The starting design is a 64-residue minibinder that sits on FMN reductase (NADH) RutF mainly through its N-terminal loop and its first and third helices. None of the binders described here was made or assayed, so all structures and binding effects are predictions.

Target sequence: MNSKIMSVQSSHAVAQLAQSFQITADEKQIEMDQATFRQGMSNLGAAVNVITTHGEAGQAGFTASAVCSVTDSPPTLLVCLNRSASVFETFKTNKVLCVNTLAAHQTELSNIFGGKTPMSERFSRGTWSTLSTQAPVLEDALVSFDCEVVQSMSVGSHDVLICQVKAMKKNEGQNALMYFNRTYCEPQPMY

Starting binder sequence: DPDFFDGFDDDLAFVLAIVNSFGDDTTEEEFEEMIEEVRERFKDNPEAVDFITNILEMKMEQQR

Modelled complex:
Amino acid sequence: MNSKIMSVQSSHAVAQLAQSFQITADEKQIEMDQATFRQGMSNLGAAVNVITTHGEAGQAGFTASAVCSVTDSPPTLLVCLNRSASVFETFKTNKVLCVNTLAAHQTELSNIFGGKTPMSERFSRGTWSTLSTQAPVLEDALVSFDCEVVQSMSVGSHDVLICQVKAMKKNEGQNALMYFNRTYCEPQPMY
Amino acid sequence: DPDFFDGFDDDLAFVLAIVNSFGDDTTEEEFEEMIEEVRERFKDNPEAVDFITNILEMKMEQQR
């Protein structure tokens, strides 16, 4: 059994178990509130990215962890964009973006793009260039994926953006910045 | 205290979990189970079903 499949099956098994305790099902769902769910989700370690755009609607960027591969033919990833975020309309209008996966030392950039720093000041830190699109590329990121947005769909509070990778830049000798259990960390090889 | 790291609602979290669980050895049976779960969860939103199942189909096609 694939471990990724087992994780999905484990989540469904928990839901099925809650159904099998029908006398306590309502009590189980009450205990599984948003705060409890968010606490559980904080244990899914994720790379930290600064996602950037530039174009007709101007320049913007935000910190995100919800980036997934979709397919390698053609190279495609997805990005989740909160509809209530101040940058939402800029990204939706420009239809290009760069996923800048941060290196372990770049916590300051993560906080700048994920916090309250005014957009006009965010790009004053770091060194930025371009590859194939107008989207800002962080020169010393762990890896940058320069993309065109080819499709989107609203799911819950976010739009899921399907992004075709047009160019990529990788920097050797860097460790990843991760977010795990509500704190920044970096991976260590087990071997 | 930004929500960028853990501010996902239940529907988005489900989608991310199912897309991330897709592996190199996902069986045809497991794939069909995933499709049915998406159809049931989003049964009132056929556009979302089509979108999400298309992502899963693209991932399965890459395996084949």
């Amino acid at each position: 059994m694939n471990s990724k499949i087992m994780s999905v099956q484990s989540s469904h098994a928990v839901a099925q178990l809650a159904q099998s305790f029908q006398i306590t099902a309502d009590e189980k769902q009450i205990e599984m509130d948003q705060a409890t769910f968010r606490q559980g989700m904080s244990n899914l370690g994720a790379a930290v990215n600064v996602i950037t755009t530039h174009g007709e609607a101007g320049q913007a960027g935000f910190t995100a962890s919800a980036v997934c591969s979709v397919t390698d033919s053609p190279p495609t990833l997805l990005v989740c964009l909160n509809r209530s975020a101040s940058v939402f309309e800029t990204f939706k209008t420009n239809k290009v973006l760069c996923v800048n996966t941060l290196a372990a030392h770049q916590t300051e950039l993560s906080n700048i793009f994920g916090g309250k720093t005014p957009m006009s000041e965010r790009f004053s830190r770091g060194t930025w260039s371009t590859l194939s699109t107008q989207a800002p590329v962080l020169e010393d990121a762990l890896v940058s994926f320069d993309c065109e947005v080819v499709q989107s769909m609203s799911v819950g509070s976010h739009d899921v953006l399907i992004c075709q990778v047009k160019a990529m830049k990788k920097n050797e000798g860097q460790n990843a910045l991760m977010y795990f259990n509500r704190t920044y960390c970096e991976p260590q090889p087990m071997y | 205290d930004p929500d960028f790291f853990d501010g996902f609602d239940d529907d988005l979290a489900f989608v991310l979990a199912i897309v991330n669980s897709f592996g190199d050895d996902t069986t045809e049976e497991e794939f069909e189970e995933m499709i049915e779960e998406v159809r049931e969860r989003f049964k009132d939103n056929p556009e979302a079903v089509d979108f999400i199942t298309n992502i899963l189909e693209m991932k399965m096609e890459q395996q084949r």

In the binder's loop, F4 and F5 lie against target T63, and D9 hydrogen-bonds to target S157. Binder L12 and L16 in helix 1 meet target C80, while binder F51 in helix 3 covers target Q151, S152, M153, V160 and I162. Each mutant is built on, and compared with, the best design so far.

Introducing N20->R and A48->E increases predicted affinity, and both are carried forward. The original side chains only graze the target, whereas binder R20 rests on target C68 and binder E48 on target M153. Longer side chains plausibly bridge these gaps, although the pose also shifts and neither substitution is tested alone.

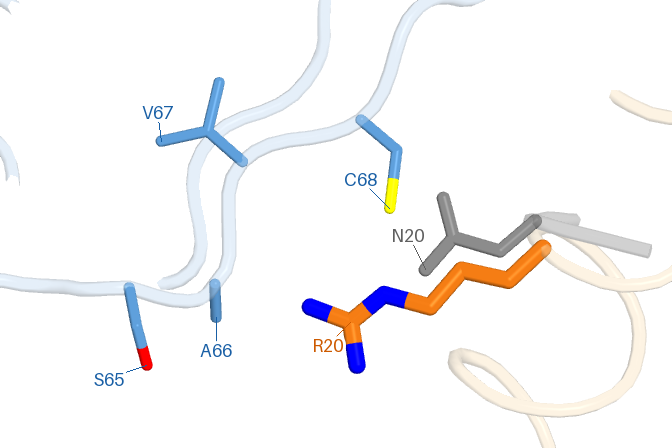
N20->R near target S65, A66, V67 and C68, with the old side chain gray, the new one orange and target residues blue. These views use one predicted model apiece and draw its polar contacts as dashes; the text follows the consensus of the predictions, so the two can differ.

L12->Y with R41->I sharply weakens predicted affinity, and no reliable pose emerges. Binder L12 fits against target C80, V155 and H158, while binder R41 has no steady contact. Tyrosine may be too bulky for the leucine's site, though the helix 2 change could also contribute.

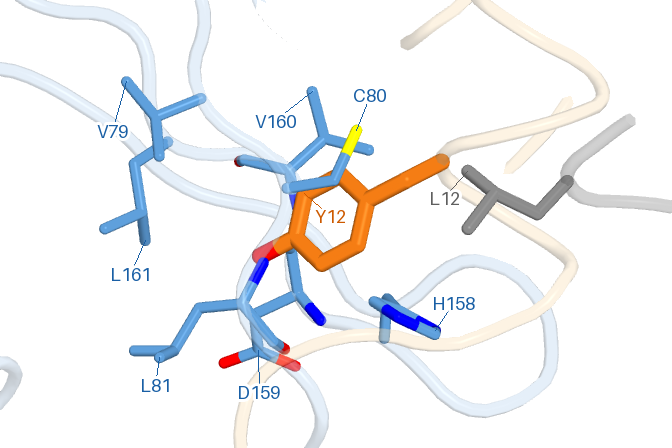
L12->Y, overlaid on the earlier pose, near target C80, H158 and V160.

V19->M with F51->I likely makes a much looser binder, again without a dependable pose. Binder V19 normally touches target C68, and binder F51 spans the strands around target M153. Isoleucine may cover that surface poorly, or methionine may crowd its neighbors.

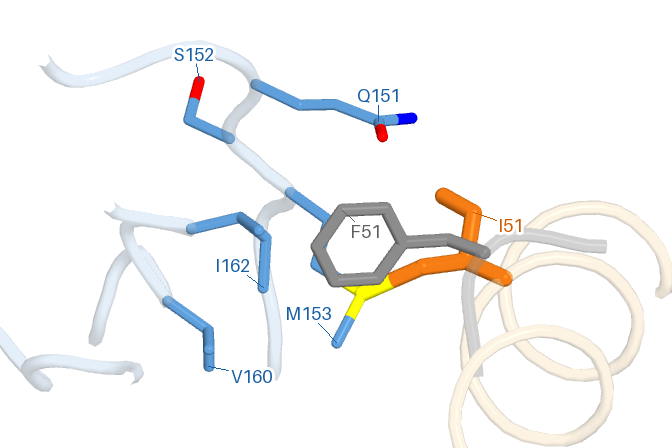
F51->I beside target Q151, S152, M153, V160 and I162.

For D11->I with R20->V, the prediction is a large affinity loss, with no well-defined complex. Binder D11 only brushes target V155, while binder R20 lies on target C68. Valine may be too short to replace arginine, and losing two charges could also matter.

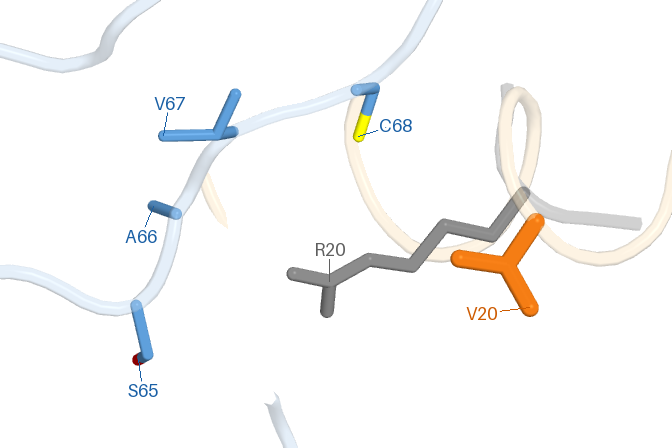
R20->V, overlaid on the earlier pose, near target S65 through C68.

If the binder takes on L12->I and Q62->S, its engagement is predicted to be enhanced, and both are retained. Binder I12 keeps the leucine's contacts with target C80, V155 and H158. Binder S62 gives up target D72 but hydrogen-bonds to target T71. The pose shifts, bringing binder F42 onto target V155, so the gain may reflect a better overall fit.

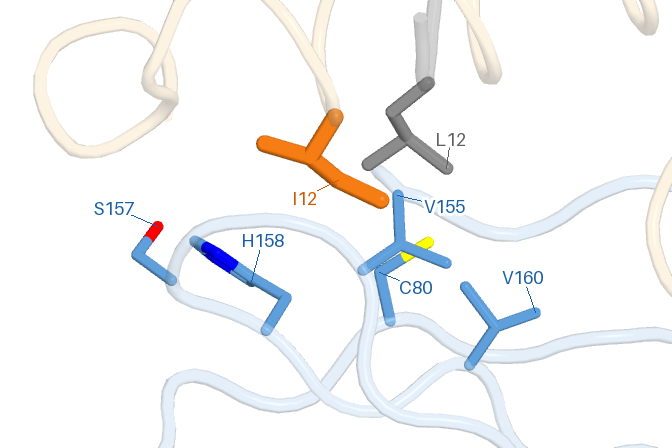
L12->I among target C80, V155, S157, H158 and V160.

D9->Y with E37->I seems to hurt modelled binding badly. Binder D9 hydrogen-bonds to target S157, whereas Y9 turns to target R38. Binder position 37, previously free, only grazes target V14 and A18. The binder shifts and loses contacts with target M153, V155 and H158, suggesting that the aspartate helps anchor it.

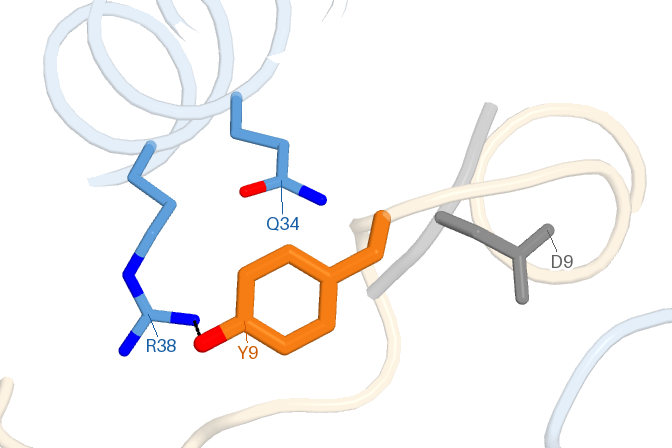
D9->Y near target Q34 and R38, with the old binder overlaid on the new pose.

Introducing F51->Y greatly decreases predicted affinity. Tyrosine keeps the phenylalanine's contacts and adds a hydrogen bond to the backbone of target V160, while binder E48 loses target M153 and binder M58 loses target T71. The cost of burying a hydroxyl, or of making room for it, may outweigh the new bond.

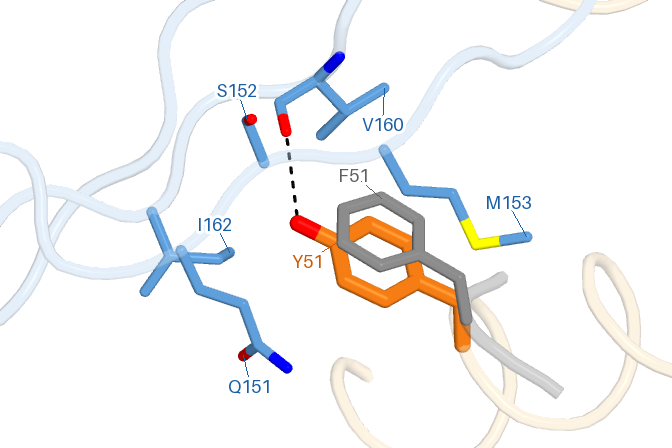
F51->Y beside target Q151, S152, M153, V160 and I162.

F4->M improves predicted affinity and is carried forward. Methionine keeps the contact with target T63 and also reaches target G114, while binder F5 gains target T63 and Y184. A flexible hydrophobic side chain probably lets the loop settle better than a rigid ring does.

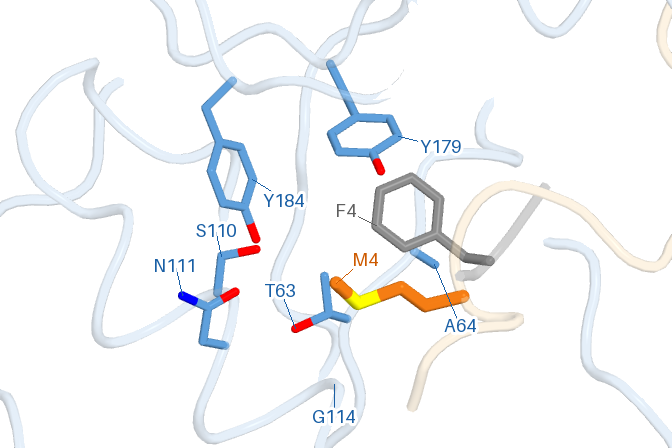
F4->M near target T63, N111, G114, Y179 and Y184.

E48->V likely makes the binder neither tighter nor looser, and it is not adopted. Both side chains lie on target M153, although the pose shifts and binder S62 loses its packing on target T71. The contact apparently needs no negative charge.

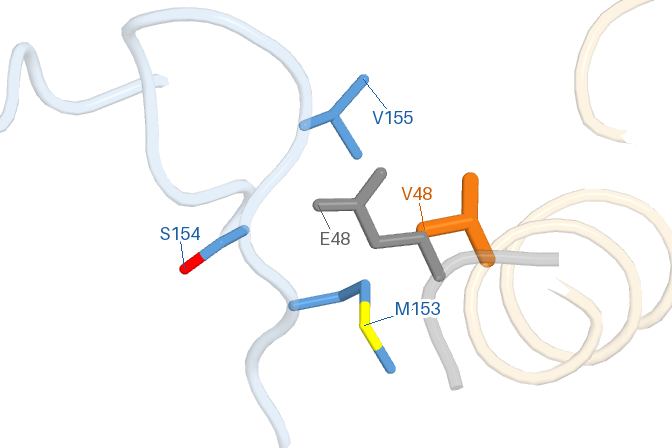
E48->V next to target M153, S154 and V155.

D1->W with M4->A brings a predicted loss of affinity. Binder W1 reaches target N111 and Y184, where aspartate had no steady partner. Binder A4 keeps target T63 and forms a backbone hydrogen bond to target S65, but loses target G114. The new contacts may not make up for removing the methionine.

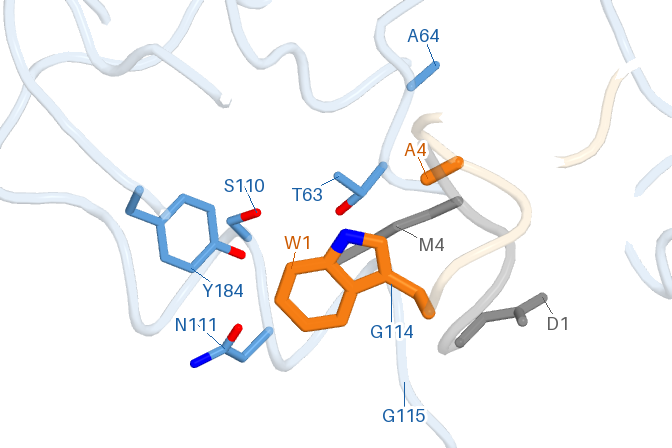
M4->A and D1->W near target T63, N111, G114 and Y184.

With D1->G and A13->L, engagement is expected to be enhanced, and both are kept. Neither original residue has a steady contact at this stage. Binder G1 only skims target Y179, but binder L13 sits against target F37, a natural hydrophobic pairing. The pose shifts: binder P2 gains a backbone hydrogen bond to target Y179 and packs against target Y184, while binder M4 trades target G114 for V48.

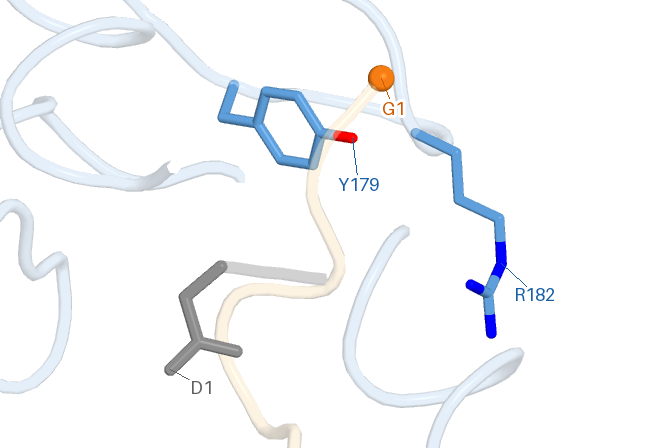
D1->G near target Y179 and R182, with the old binder overlaid on the new pose.

L13->S appears to hurt predicted binding severely. Serine hardly reaches target F37, and in the shifted pose binder P2 loses its bond to target Y179 and binder F5 leaves target M41. This single substitution suggests that the leucine's hydrophobic contact also steadies the loop.

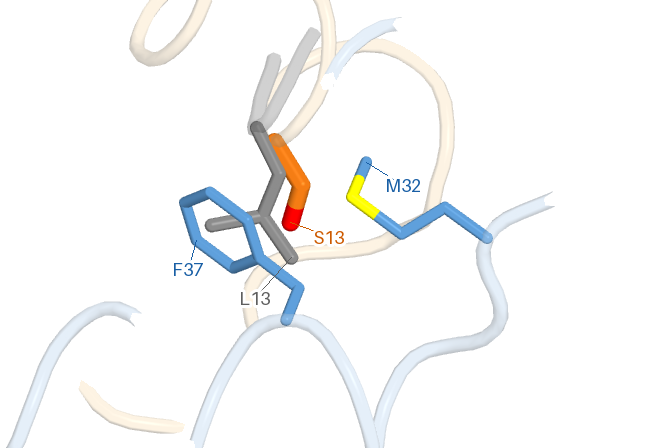
L13->S beside target M32 and F37.

Introducing F22->V and R41->H leaves predicted affinity about unchanged, and neither is adopted. Binder position 22 has no steady contact before or after, and binder H41 merely grazes target Q9. Binder K59 exchanges a hydrogen bond to target S69 for a backbone one with target V70. Both substitutions seem peripheral.

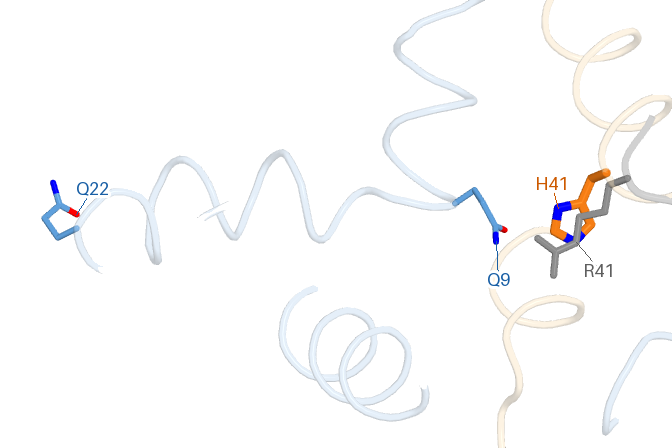
R41->H near target Q9 and Q22.

F22->L with F42->Y strongly weakens predicted affinity. Binder position 22 stays off the target, while Y42 largely loses the phenylalanine's contact with target V155. Binder K59 also loses its hydrogen bonds to target S69. Since valine at 22 is tolerated in the preceding mutant, the added hydroxyl is the likelier, though unproven, cause.

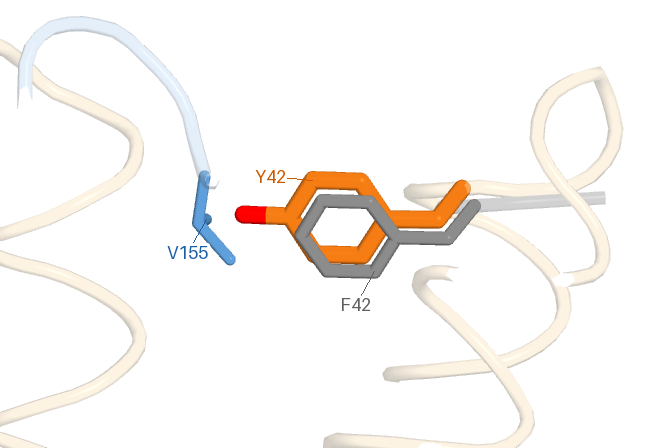
F42->Y beside target V155.

F5->H with D9->N likely makes a far looser binder. Binder H5 keeps target M41 but loses the packing and backbone hydrogen bond that F5 makes with target R38. Binder N9 preserves the aspartate's contacts with target G156 and S157. The contacts point to histidine, although the lost charge may matter too.

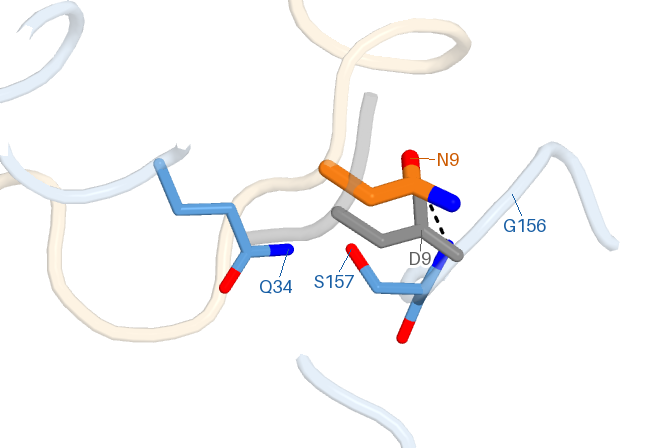
D9->N near target Q34, G156 and S157.

For F5->A with L13->F, a large affinity loss is predicted. Binder A5 abandons target R38 and M41, and binder F13 leaves target F37, only brushing target S11. The pose shifts, and binder M4 loses target V48 and T63. Alanine may be too small for its site and phenylalanine too large for its own.

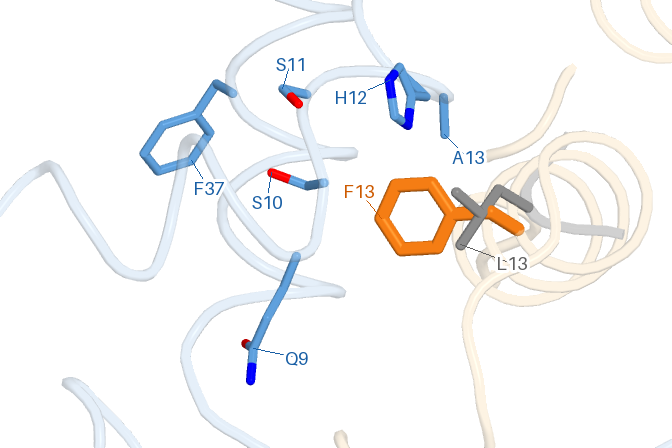
L13->F near target S11 and F37.

If the binder takes on F5->R and K59->V, its engagement is predicted to be severely impaired, with no trustworthy pose. Arginine at binder position 5 could repel target R38, against which F5 normally rests. Valine also lacks the amine with which binder K59 can hydrogen-bond to target S69. Either change could be responsible.

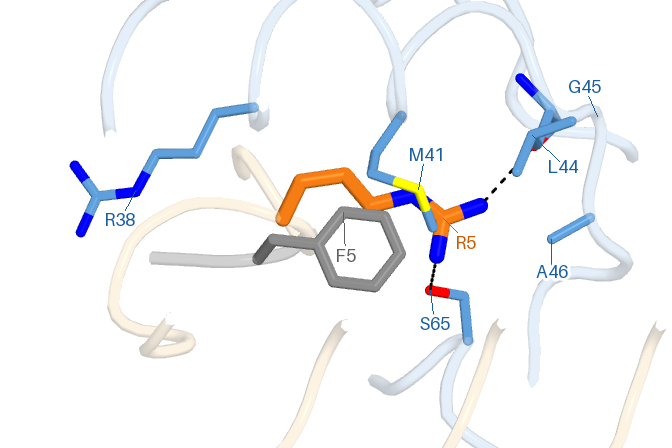
F5->R near target R38, M41, A46 and S65.

The best design overall carries D1->G, F4->M, L12->I, A13->L, N20->R, A48->E and Q62->S. It is predicted to bind far better than the starting design, and its interface is modelled with confidence.

Final binder sequence: GPDMFDGFDDDILFVLAIVRSFGDDTTEEEFEEMIEEVRERFKDNPEEVDFITNILEMKMESQR

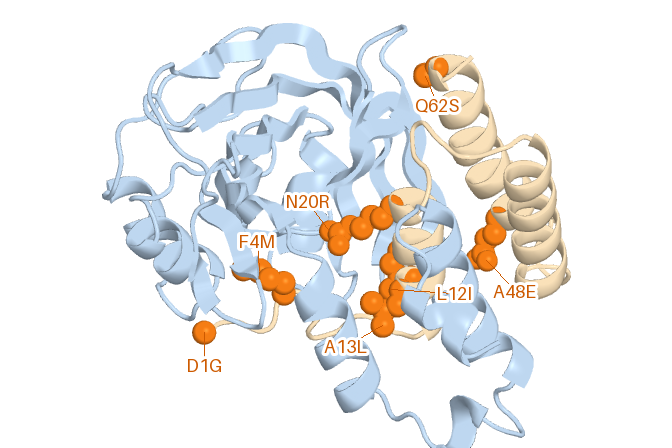
The final complex, with the target pale blue, the binder pale orange and side chains that differ from the start as orange spheres.

For this target, the predictions favor closely fitted hydrophobic side chains. The clearest cases are binder M4 against target V48, T63 and Y179, binder L13 against target F37, and binder F51 across target M153, V160 and I162. Paired substitutions also support binder F5 on target R38 and M41, an aliphatic residue at binder position 12 by target C80 and H158, and binder F42 on target V155. The favored polar residues are binder D9 at target S157, R20 at target S65 and C68, K59 at target S69 and S62 at target T71, though none is tested alone. Binder position 48 accepts glutamate or valine.

The predictions argue against tyrosine at binder position 51 and serine at 13. With less certainty, they disfavor tyrosine at 9, 12 or 42, phenylalanine at 13, shortening the side chain at 4 or 20, and replacing F5. An extra hydrogen bond or a larger ring is not expected to help where it disturbs the surrounding fit.